# Substitutions in an antibody Fv directed against a DUF1918 domain

The starting design was an antibody Fv of 237 residues that had no confidently predicted position on its target, a DUF1918 domain-containing protein from Actinomycetota. Every structure and binding outcome described here came from prediction, and none from measurement.

Target sequence: MLNNGIGAQPYAPEPMPKGTRVRVRNTLGSWAGGFEIVGVDHTGYRLRRVSDGVVLPMPIVATEVRKS

Starting design: VH: QVQLVQSGAEVKKPGSSVKVSCKASGGTFSSLYISWVRQAPGQGLEWMGGISPKSGVTNYAQKFQGRVTITADESTSTAYMELSSLRSEDTAVYYCARDLPINDRRFGYYLGGLDIWGQGTTVTVSS VL: QSALTQPASVSASPGQSITISCTGTSSDIGLDDYVSWYQQHPGKAPKLLIFDVKRRLSGVSHRFSGSKSGNTASLTISGLQAEDEADYYCSSADDDDRIVFGTGTKVTVL

Computed backbone of the complex, before any changes:
Amino acid sequence: MLNNGIGAQPYAPEPMPKGTRVRVRNTLGSWAGGFEIVGVDHTGYRLRRVSDGVVLPMPIVATEVRKS
Amino acid sequence: QVQLVQSGAEVKKPGSSVKVSCKASGGTFSSLYISWVRQAPGQGLEWMGGISPKSGVTNYAQKFQGRVTITADESTSTAYMELSSLRSEDTAVYYCARDLPINDRRFGYYLGGLDIWGQGTTVTVSS
Amino acid sequence: QSALTQPASVSASPGQSITISCTGTSSDIGLDDYVSWYQQHPGKAPKLLIFDVKRRLSGVSHRFSGSKSGNTASLTISGLQAEDEADYYCSSADDDDRIVFGTGTKVTVL
Repeated sequence: MLNNGIGAQPYAPEPMPKGTRVRVRNTLGSWAGGFEIVGVDHTGYRLRRVSDGVVLPMPIVATEVRKS
Repeated sequence: QVQLVQSGAEVKKPGSSVKVSCKASGGTFSSLYISWVRQAPGQGLEWMGGISPKSGVTNYAQKFQGRVTITADESTSTAYMELSSLRSEDTAVYYCARDLPINDRRFGYYLGGLDIWGQGTTVTVSS
Repeated sequence: QSALTQPASVSASPGQSITISCTGTSSDIGLDDYVSWYQQHPGKAPKLLIFDVKRRLSGVSHRFSGSKSGNTASLTISGLQAEDEADYYCSSADDDDRIVFGTGTKVTVL
């Protein structure tokens, strides 16, 4: 989304909706797909791994999550 | 160490079905992801689908959707692949393979690639 | 469904280096670091060499290295040896986490 060029105020983009398929950066810095958003809070996205249905124990900060 | 042992060779007629088994020993079956890969004579590798044995969640290659059924029996540590409406072009070696789990603090684990393969099951479809 | 594109064959003399390309799309290789490489000798099951683009499986020779740029992954075999003569396949995943293999490359050692 373009930030209109209105640069005086920070603009937080809207979170991706539940059900969005995403890829996530692992601890080695590699991007891996196979995740789905099941919730969001102020700390990040709650993710479910599609291959086994497990919800990850911690929310993942938005900068480490990309839409597939 | 995980080992995968497949059922024996099959000779089938066109229009029939085949069900190949893949028994895992060693390791924890419920924490694996098992893929099925086939290879026709002189041809490349072709992924057919896979299953998470604990959850029963499957994922199929679009080419095989509707003809392939992949199942797992956690109590016997065995995965199965059934291919229906067989044709001569289904003549191939069918492999099961374990997807390598890699520990990751953020993910718990992620899948790295097919590191353990069964010995292959030759399926011949002829009239 | 759509295979990753590899050259059909590559050949070189012992001691030389070769590079096998594996070209896909932005939805598999371009944005996803889930790239692996397999070696297959005749009559045998494939053997995983490289995963996560460039990580060697334990026991795999350091002569094998992997890299990625854009929509293309590469396997380099340095110091080519007779036993490297085999078929090589790359693999990645598509947007639906379906595994996709490359078309395969026959390596011949002259």

Residues were numbered sequentially along each chain, with HC and LC marking the binder's heavy and light chains. Each mutant was compared with the parent sequence, the best design at that point.

## HC Y33T/Y109G and LC L31I

HC Y33T/Y109G with LC L31I likely made a looser binder than the parent sequence, according to the prediction. The substitutions removed aromatic rings from CDR-H1 and CDR-H3 and reshaped an aliphatic side chain in CDR-L1. Neither design had a reliable pose, so contacts could not explain the difference. The parent was retained.

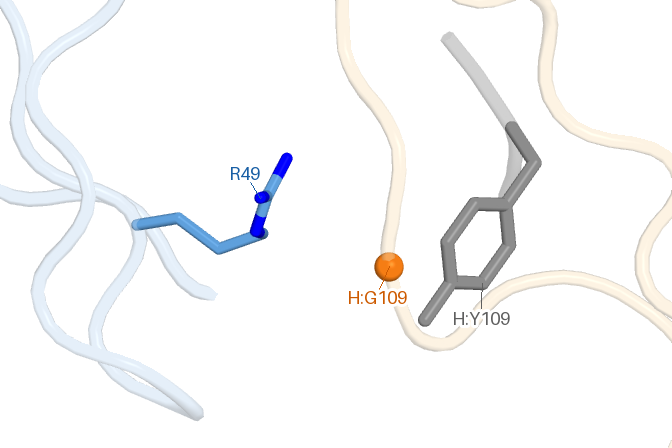
HC Y109G near target R49, with the old binder laid onto the new pose; in close-ups the old side chain is gray, the new one orange and target residues blue. In every panel, a dashed line is a polar contact in that particular model; the text goes by what most predictions agree on, which may be fewer bonds.

## HC V57A/Y110S and LC D95Y

The HC V57A/Y110S, LC D95Y mutant might well bind less tightly than the parent, as modelled. Side chains shrank in CDR-H2 and CDR-H3, while CDR-L3 exchanged an acid for a ring. The placement remained uncertain, leaving no structural explanation, and the mutant was discarded.

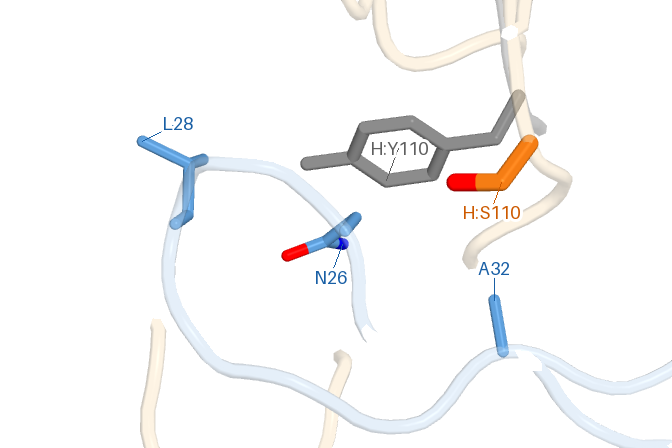
HC Y110S with target N26, L28 and A32.

## LC D28N/L57A/D97N

With LC D28N/L57A/D97N included, the binder was predicted to outbind the parent by a wide margin. A credible pose emerged, although LC N28 in CDR-L1 and A57 in CDR-L2 made no lasting contact, and LC N97 in CDR-L3 only grazed target G33, G34, V50 and S51. Removing negative charge may have eased docking, but no substitution was tested separately. This mutant became the parent.

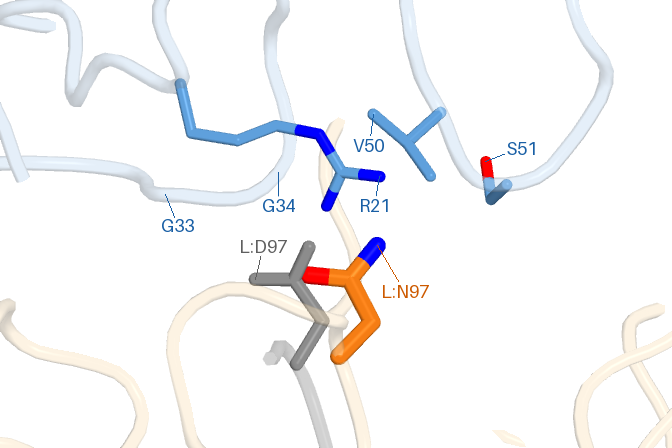
LC D97N with target R21, G33, G34, V50 and S51.

## LC L31D/D32Y/N97D

LC L31D/D32Y/N97D likely made the binder much looser in the model, and no dependable pose remained. In the parent, LC L31 had rested on target S68 and hydrogen-bonded through its backbone to R23. LC D32 had lain against target W31 and G33, bonding to the G33 backbone. Disturbing this CDR-L1 pair, or restoring the charge at LC 97, could have been responsible. The substitutions were dropped.

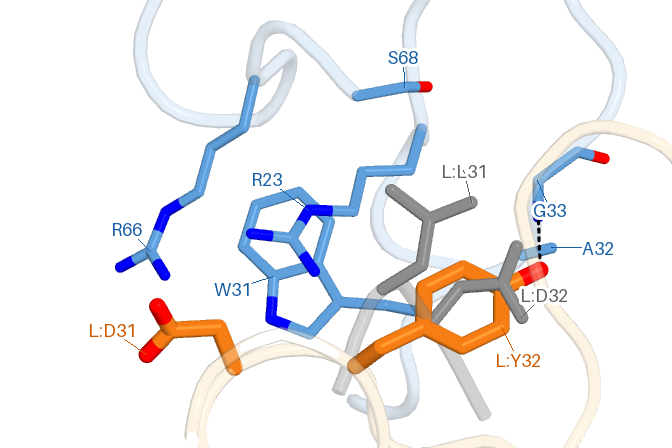
LC L31D/D32Y with target R23, W31, G33 and S68.

## HC G108Q

Taken alone, HC G108Q might well tighten binding, the prediction indicated. The CDR-H3 glycine had only brushed target R49, whereas glutamine hydrogen-bonded to it through its backbone. HC F107 and Y109 gave up their bonds to R49, and HC R106 left target I60. Meanwhile, HC Y109 and LC Y34 settled against target A32, and LC Y34 bonded to the G33 backbone.

Since the new bond at HC 108 used the main chain, the benefit plausibly came from replacing a flexible glycine and resettling the loop. G108Q was carried forward.

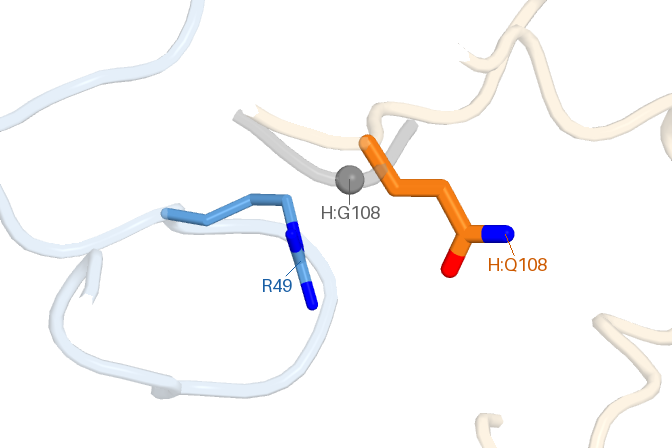
HC G108Q with target R49.

## HC S31N/P101L and LC D32L

Carrying HC S31N/P101L and LC D32L, the binder was expected to outbind the parent. LC L32 kept the aspartate's contact with target G33 and added packing on R23, whose long aliphatic stem can accommodate a leucine. HC L101 in CDR-H3 lightly touched target R49, while HC 31 in CDR-H1 stayed off the interface. HC V57, R106 and Y110 also gained packing on target S51, I60 and R49, respectively. The credit could not be divided, and all three substitutions were kept.

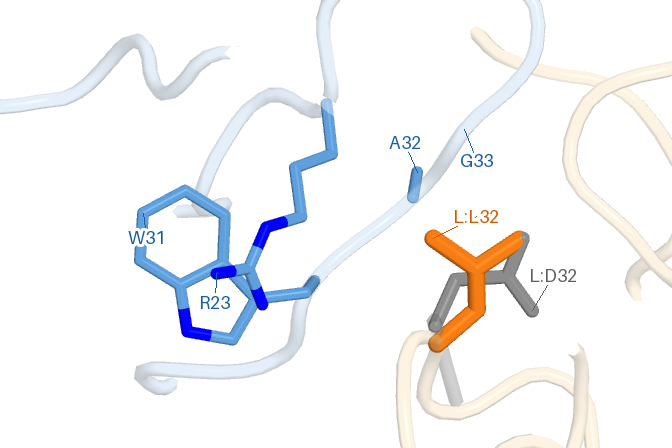
LC D32L with target R23, W31, A32 and G33.

## HC L111T and LC L32Y

HC L111T with LC L32Y likely gave a looser binder, as computed. HC 111 in CDR-H3 had no steady contact in either form. LC Y32 still packed on target R23 and G33 and added a hydrogen bond to S68. However, LC D95 lost its main-chain bond with target G34 and its packing on S68, and HC V57 left S51. The larger ring may have displaced its neighbours at a cost exceeding the new bond's value. The parent stood.

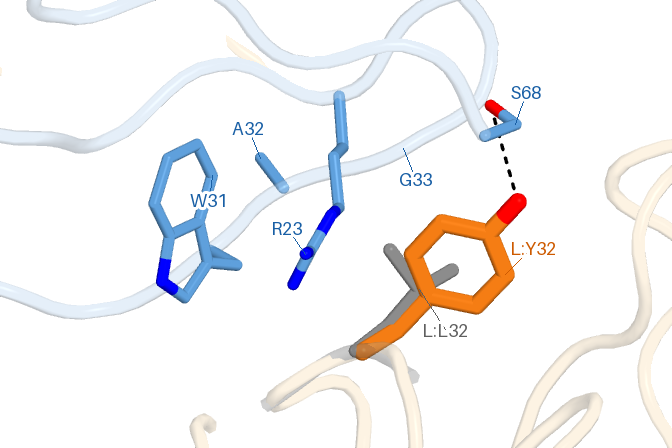
LC L32Y with target R23, G33 and S68.

## HC K54I/L100E/R105G

The HC K54I/L100E/R105G mutant might well bind less tightly than the parent, by prediction. HC R105 had packed on target T27, whereas glycine merely skimmed P57 and M58. HC R106 lost target I60, and LC D95 lost its packing on S68. HC 54 and 100 made no steady contact before or after, though a new charge at the base of CDR-H3 could have unsettled that loop. The set was not retained.

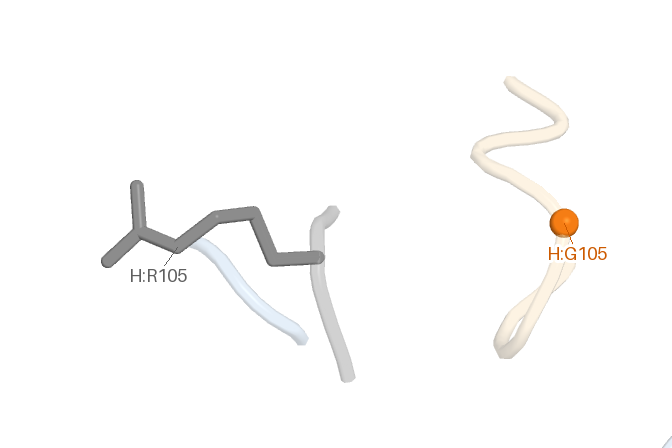
HC R105G, with the old binder laid onto the new pose and no target residue near enough to draw.

## HC Y109H

With HC Y109H in place, the binder was predicted to underperform the parent severely. Tyrosine had hydrogen-bonded to target N26 and packed on A32, but histidine lay against R49 instead. HC Y110 took over the bond to N26 and abandoned R49 and D52, while the backbone bond to R49 passed from HC Q108 to F107.

The shorter, more polar ring apparently could not span the tyrosine's site, and CDR-H3 rearranged around it. This single substitution showed the value of HC Y109, which was kept.

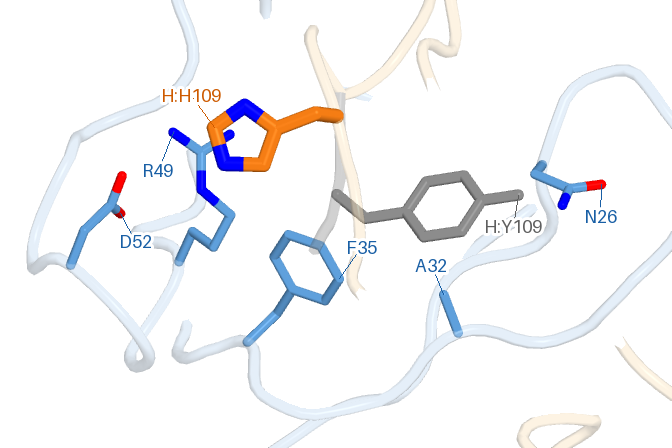
HC Y109H with target N26, A32, F35, R49 and D52.

## HC K54I/L111T

HC K54I/L111T likely made a tighter binder, according to the model. Neither position, in CDR-H2 and CDR-H3 respectively, touched the target steadily before or after. HC F107 gained packing on target I60, while HC Y110 lost D52 and LC D95 lost its packing on S68, changes that did not readily explain the gain.

Both substitutions had appeared in weaker mutants, which cast suspicion on their earlier companions. The pair entered the parent sequence.

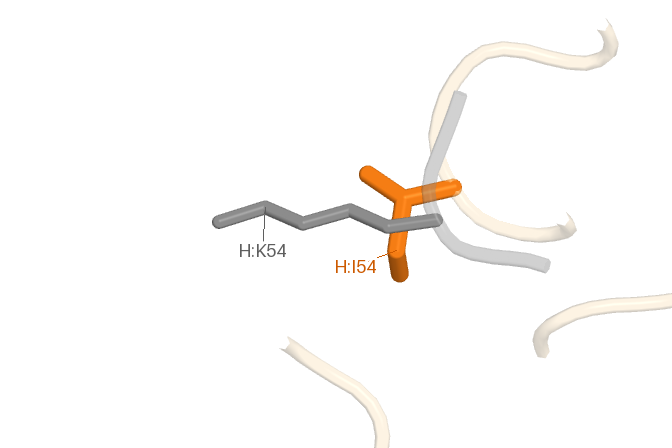
HC K54I, with no target residue near enough to draw.

## HC R105G

On its own, the HC R105G mutant might well bind as tightly as the parent, the prediction suggested. The arginine now only grazed target T27, and glycine made no steady contact, so little seemed to depend on this side chain. That left HC L100E as the likeliest, though untested, liability in the earlier triple mutant. The parent was unchanged.

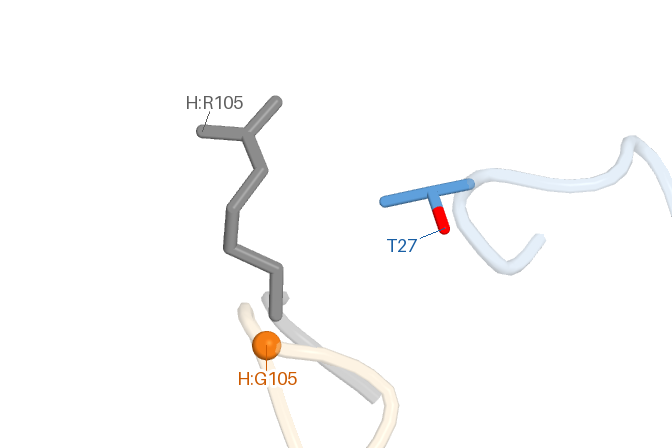
HC R105G with target T27.

## HC S52Y and LC Y34W/D95S

With HC S52Y and LC Y34W/D95S included, the binder was expected to fall far short of the parent, and it could no longer be placed reliably. LC D95 had formed a salt bridge with target R21 and hydrogen bonds to R21, G34 and S68. Serine lacked the charge and reach to reproduce that network. Larger rings also replaced HC S52, against target D52, and LC Y34, against A32 and G33, so crowding was another possible cause. None was kept.

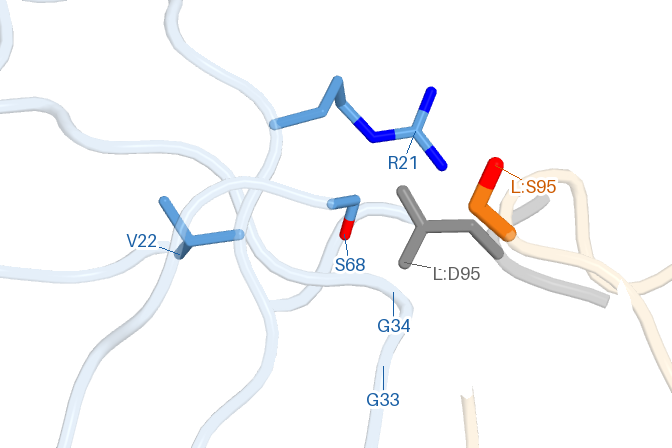
LC D95S with target R21, V22, G33, G34 and S68.

## LC L32F/N97S

LC L32F/N97S likely loosened binding, as modelled. LC F32 preserved the packing on target R23 and G33, but LC S97 only brushed G34 and S51, where asparagine had rested on S51. As with LC L32Y, the main-chain bond between LC D95 and target G34 disappeared, along with the HC V57 contact on S51. The repetition suggested that a ring at LC 32 fitted poorly, although neither mutant isolated it. The parent was retained.

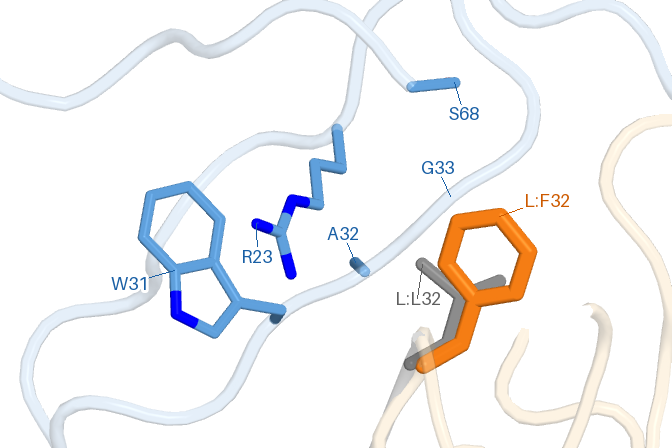
LC L32F with target R23, W31, A32 and G33.

## HC S52G/D104N and LC R55D

The HC S52G/D104N, LC R55D mutant might well bind far less tightly, by prediction, and it had no trustworthy pose. HC D104 had packed on target N26 and T27, hydrogen-bonding to both the side chain and backbone of T27. Asparagine is similar in shape but a weaker acceptor. HC S52G removed the side chain touching target D52, and LC R55D put a short acid where arginine had lain against L28. Any of these could have contributed, and all were discarded.

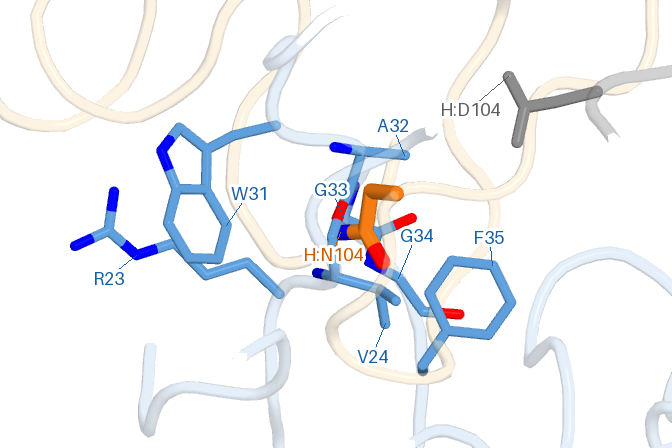
HC D104N laid onto the earlier design's pose, with target R23, V24, W31 and F35.

## HC R105G and LC Y34A

With HC R105G and LC Y34A together, the binder was predicted to outbind the parent. HC 105 again lost its faint contact with target T27. LC Y34 had packed on target A32 and G33 and bonded to the G33 backbone, whereas alanine only grazed W31. HC Y109 gained packing on target F35, while HC F107 left I60.

Because R105G alone had been neutral in this same parent, the gain pointed to Y34A, alone or in combination. Removing the LC ring may have let HC Y109 seat more fully. Both substitutions were adopted.

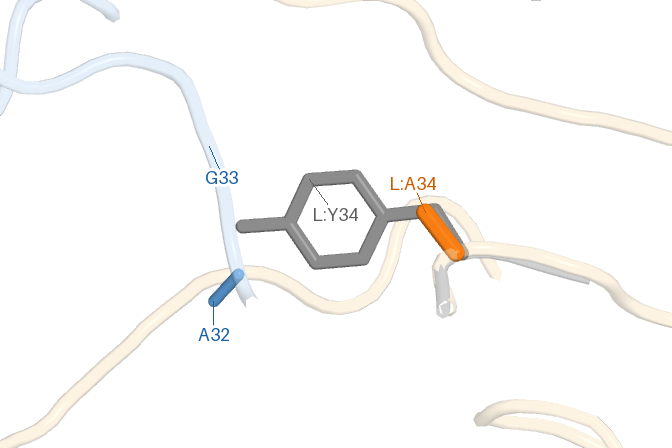
LC Y34A with target A32 and G33.

## HC Y33T/S52F/R106H

HC Y33T/S52F/R106H likely made a much looser binder in the computed complex. HC R106 had bonded to the backbones of target R25 and N26, packed on T27, I60 and E64, and formed a salt bridge with E64. Histidine, shorter and mostly neutral, kept none of this. HC Y33 and S52 had touched target S51 and D52, but their replacements made no steady contact, and HC S55 and V57 also left that loop. The pose shifted, perhaps because separate footholds were altered at once. The parent stood.

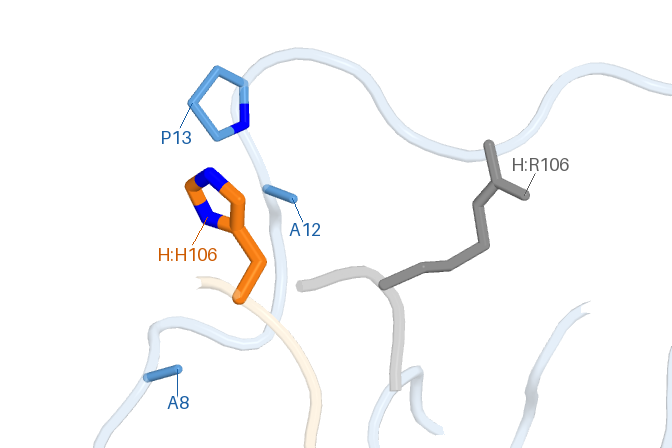
HC R106H near target A8, A12 and P13, with the old binder laid onto the new pose.

## HC R106L/Y109R and LC L32T

The HC R106L/Y109R, LC L32T mutant might well bind far more weakly, the model indicated, and its pose was unresolved. Leucine at HC 106 could supply neither arginine's hydrogen bonds nor its charge. Arginine at HC 109 removed the ring that met target N26, A32 and F35, and threonine at LC 32 offered less surface for R23 and G33. The individual costs were not separable, and the mutant was set aside.

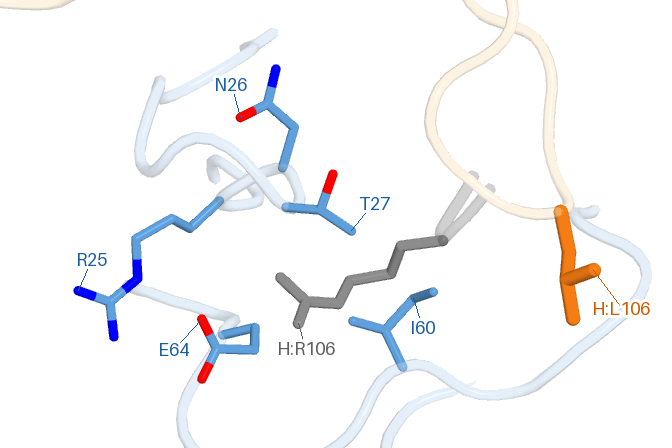
HC R106L laid onto the earlier design's pose, with target R25, N26, T27, I60 and E64.

## The resulting design

The best design carried HC S31N/K54I/P101L/R105G/G108Q/L111T and LC D28N/D32L/Y34A/L57A/D97N. It had a confidently modelled interface and was predicted to bind far better than the start.

Final design: VH: QVQLVQSGAEVKKPGSSVKVSCKASGGTFSNLYISWVRQAPGQGLEWMGGISPISGVTNYAQKFQGRVTITADESTSTAYMELSSLRSEDTAVYYCARDLLINDGRFQYYTGGLDIWGQGTTVTVSS VL: QSALTQPASVSASPGQSITISCTGTSSNIGLLDAVSWYQQHPGKAPKLLIFDVKRRASGVSHRFSGSKSGNTASLTISGLQAEDEADYYCSSADDDNRIVFGTGTKVTVL

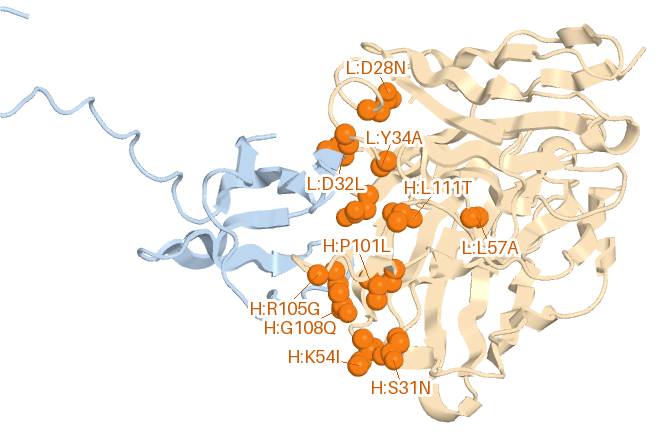
The whole final complex, with the target pale blue, the binder pale orange and side chains that differ from the start as orange spheres.

## What the target asked of a binder

The predictions favored a CDR-H3 with aromatic residues flanked by well-placed charges. HC F107 covered target V24, R25, N26, A32, F35 and L56, while tyrosine at HC 109 combined packing on A32 and F35 with a bond to N26. HC D104 engaged target T27, and R106 reached E64 and the R25–N26 backbone. Glutamine was preferred to glycine at HC 108, which met target R49 alongside HC Y110.

On the light chain, the favored design placed acids at LC 95 and 96 against target R21 and leucines at LC 31 and 32 against R23. LC D33 paired with the target W31 backbone, and LC R55 lay on L28. A small residue suited LC 34, and neutral asparagine appeared suitable at LC 97. HC Y33, S52, S55 and V57 held the target's S51–D52 loop.

The clearest substitution to avoid was histidine at HC 109. Evidence from combined substitutions also argued against rings at LC 32 or HC 52, an acid at HC 100, and removal of the charges at HC 104, HC 106 or LC 95.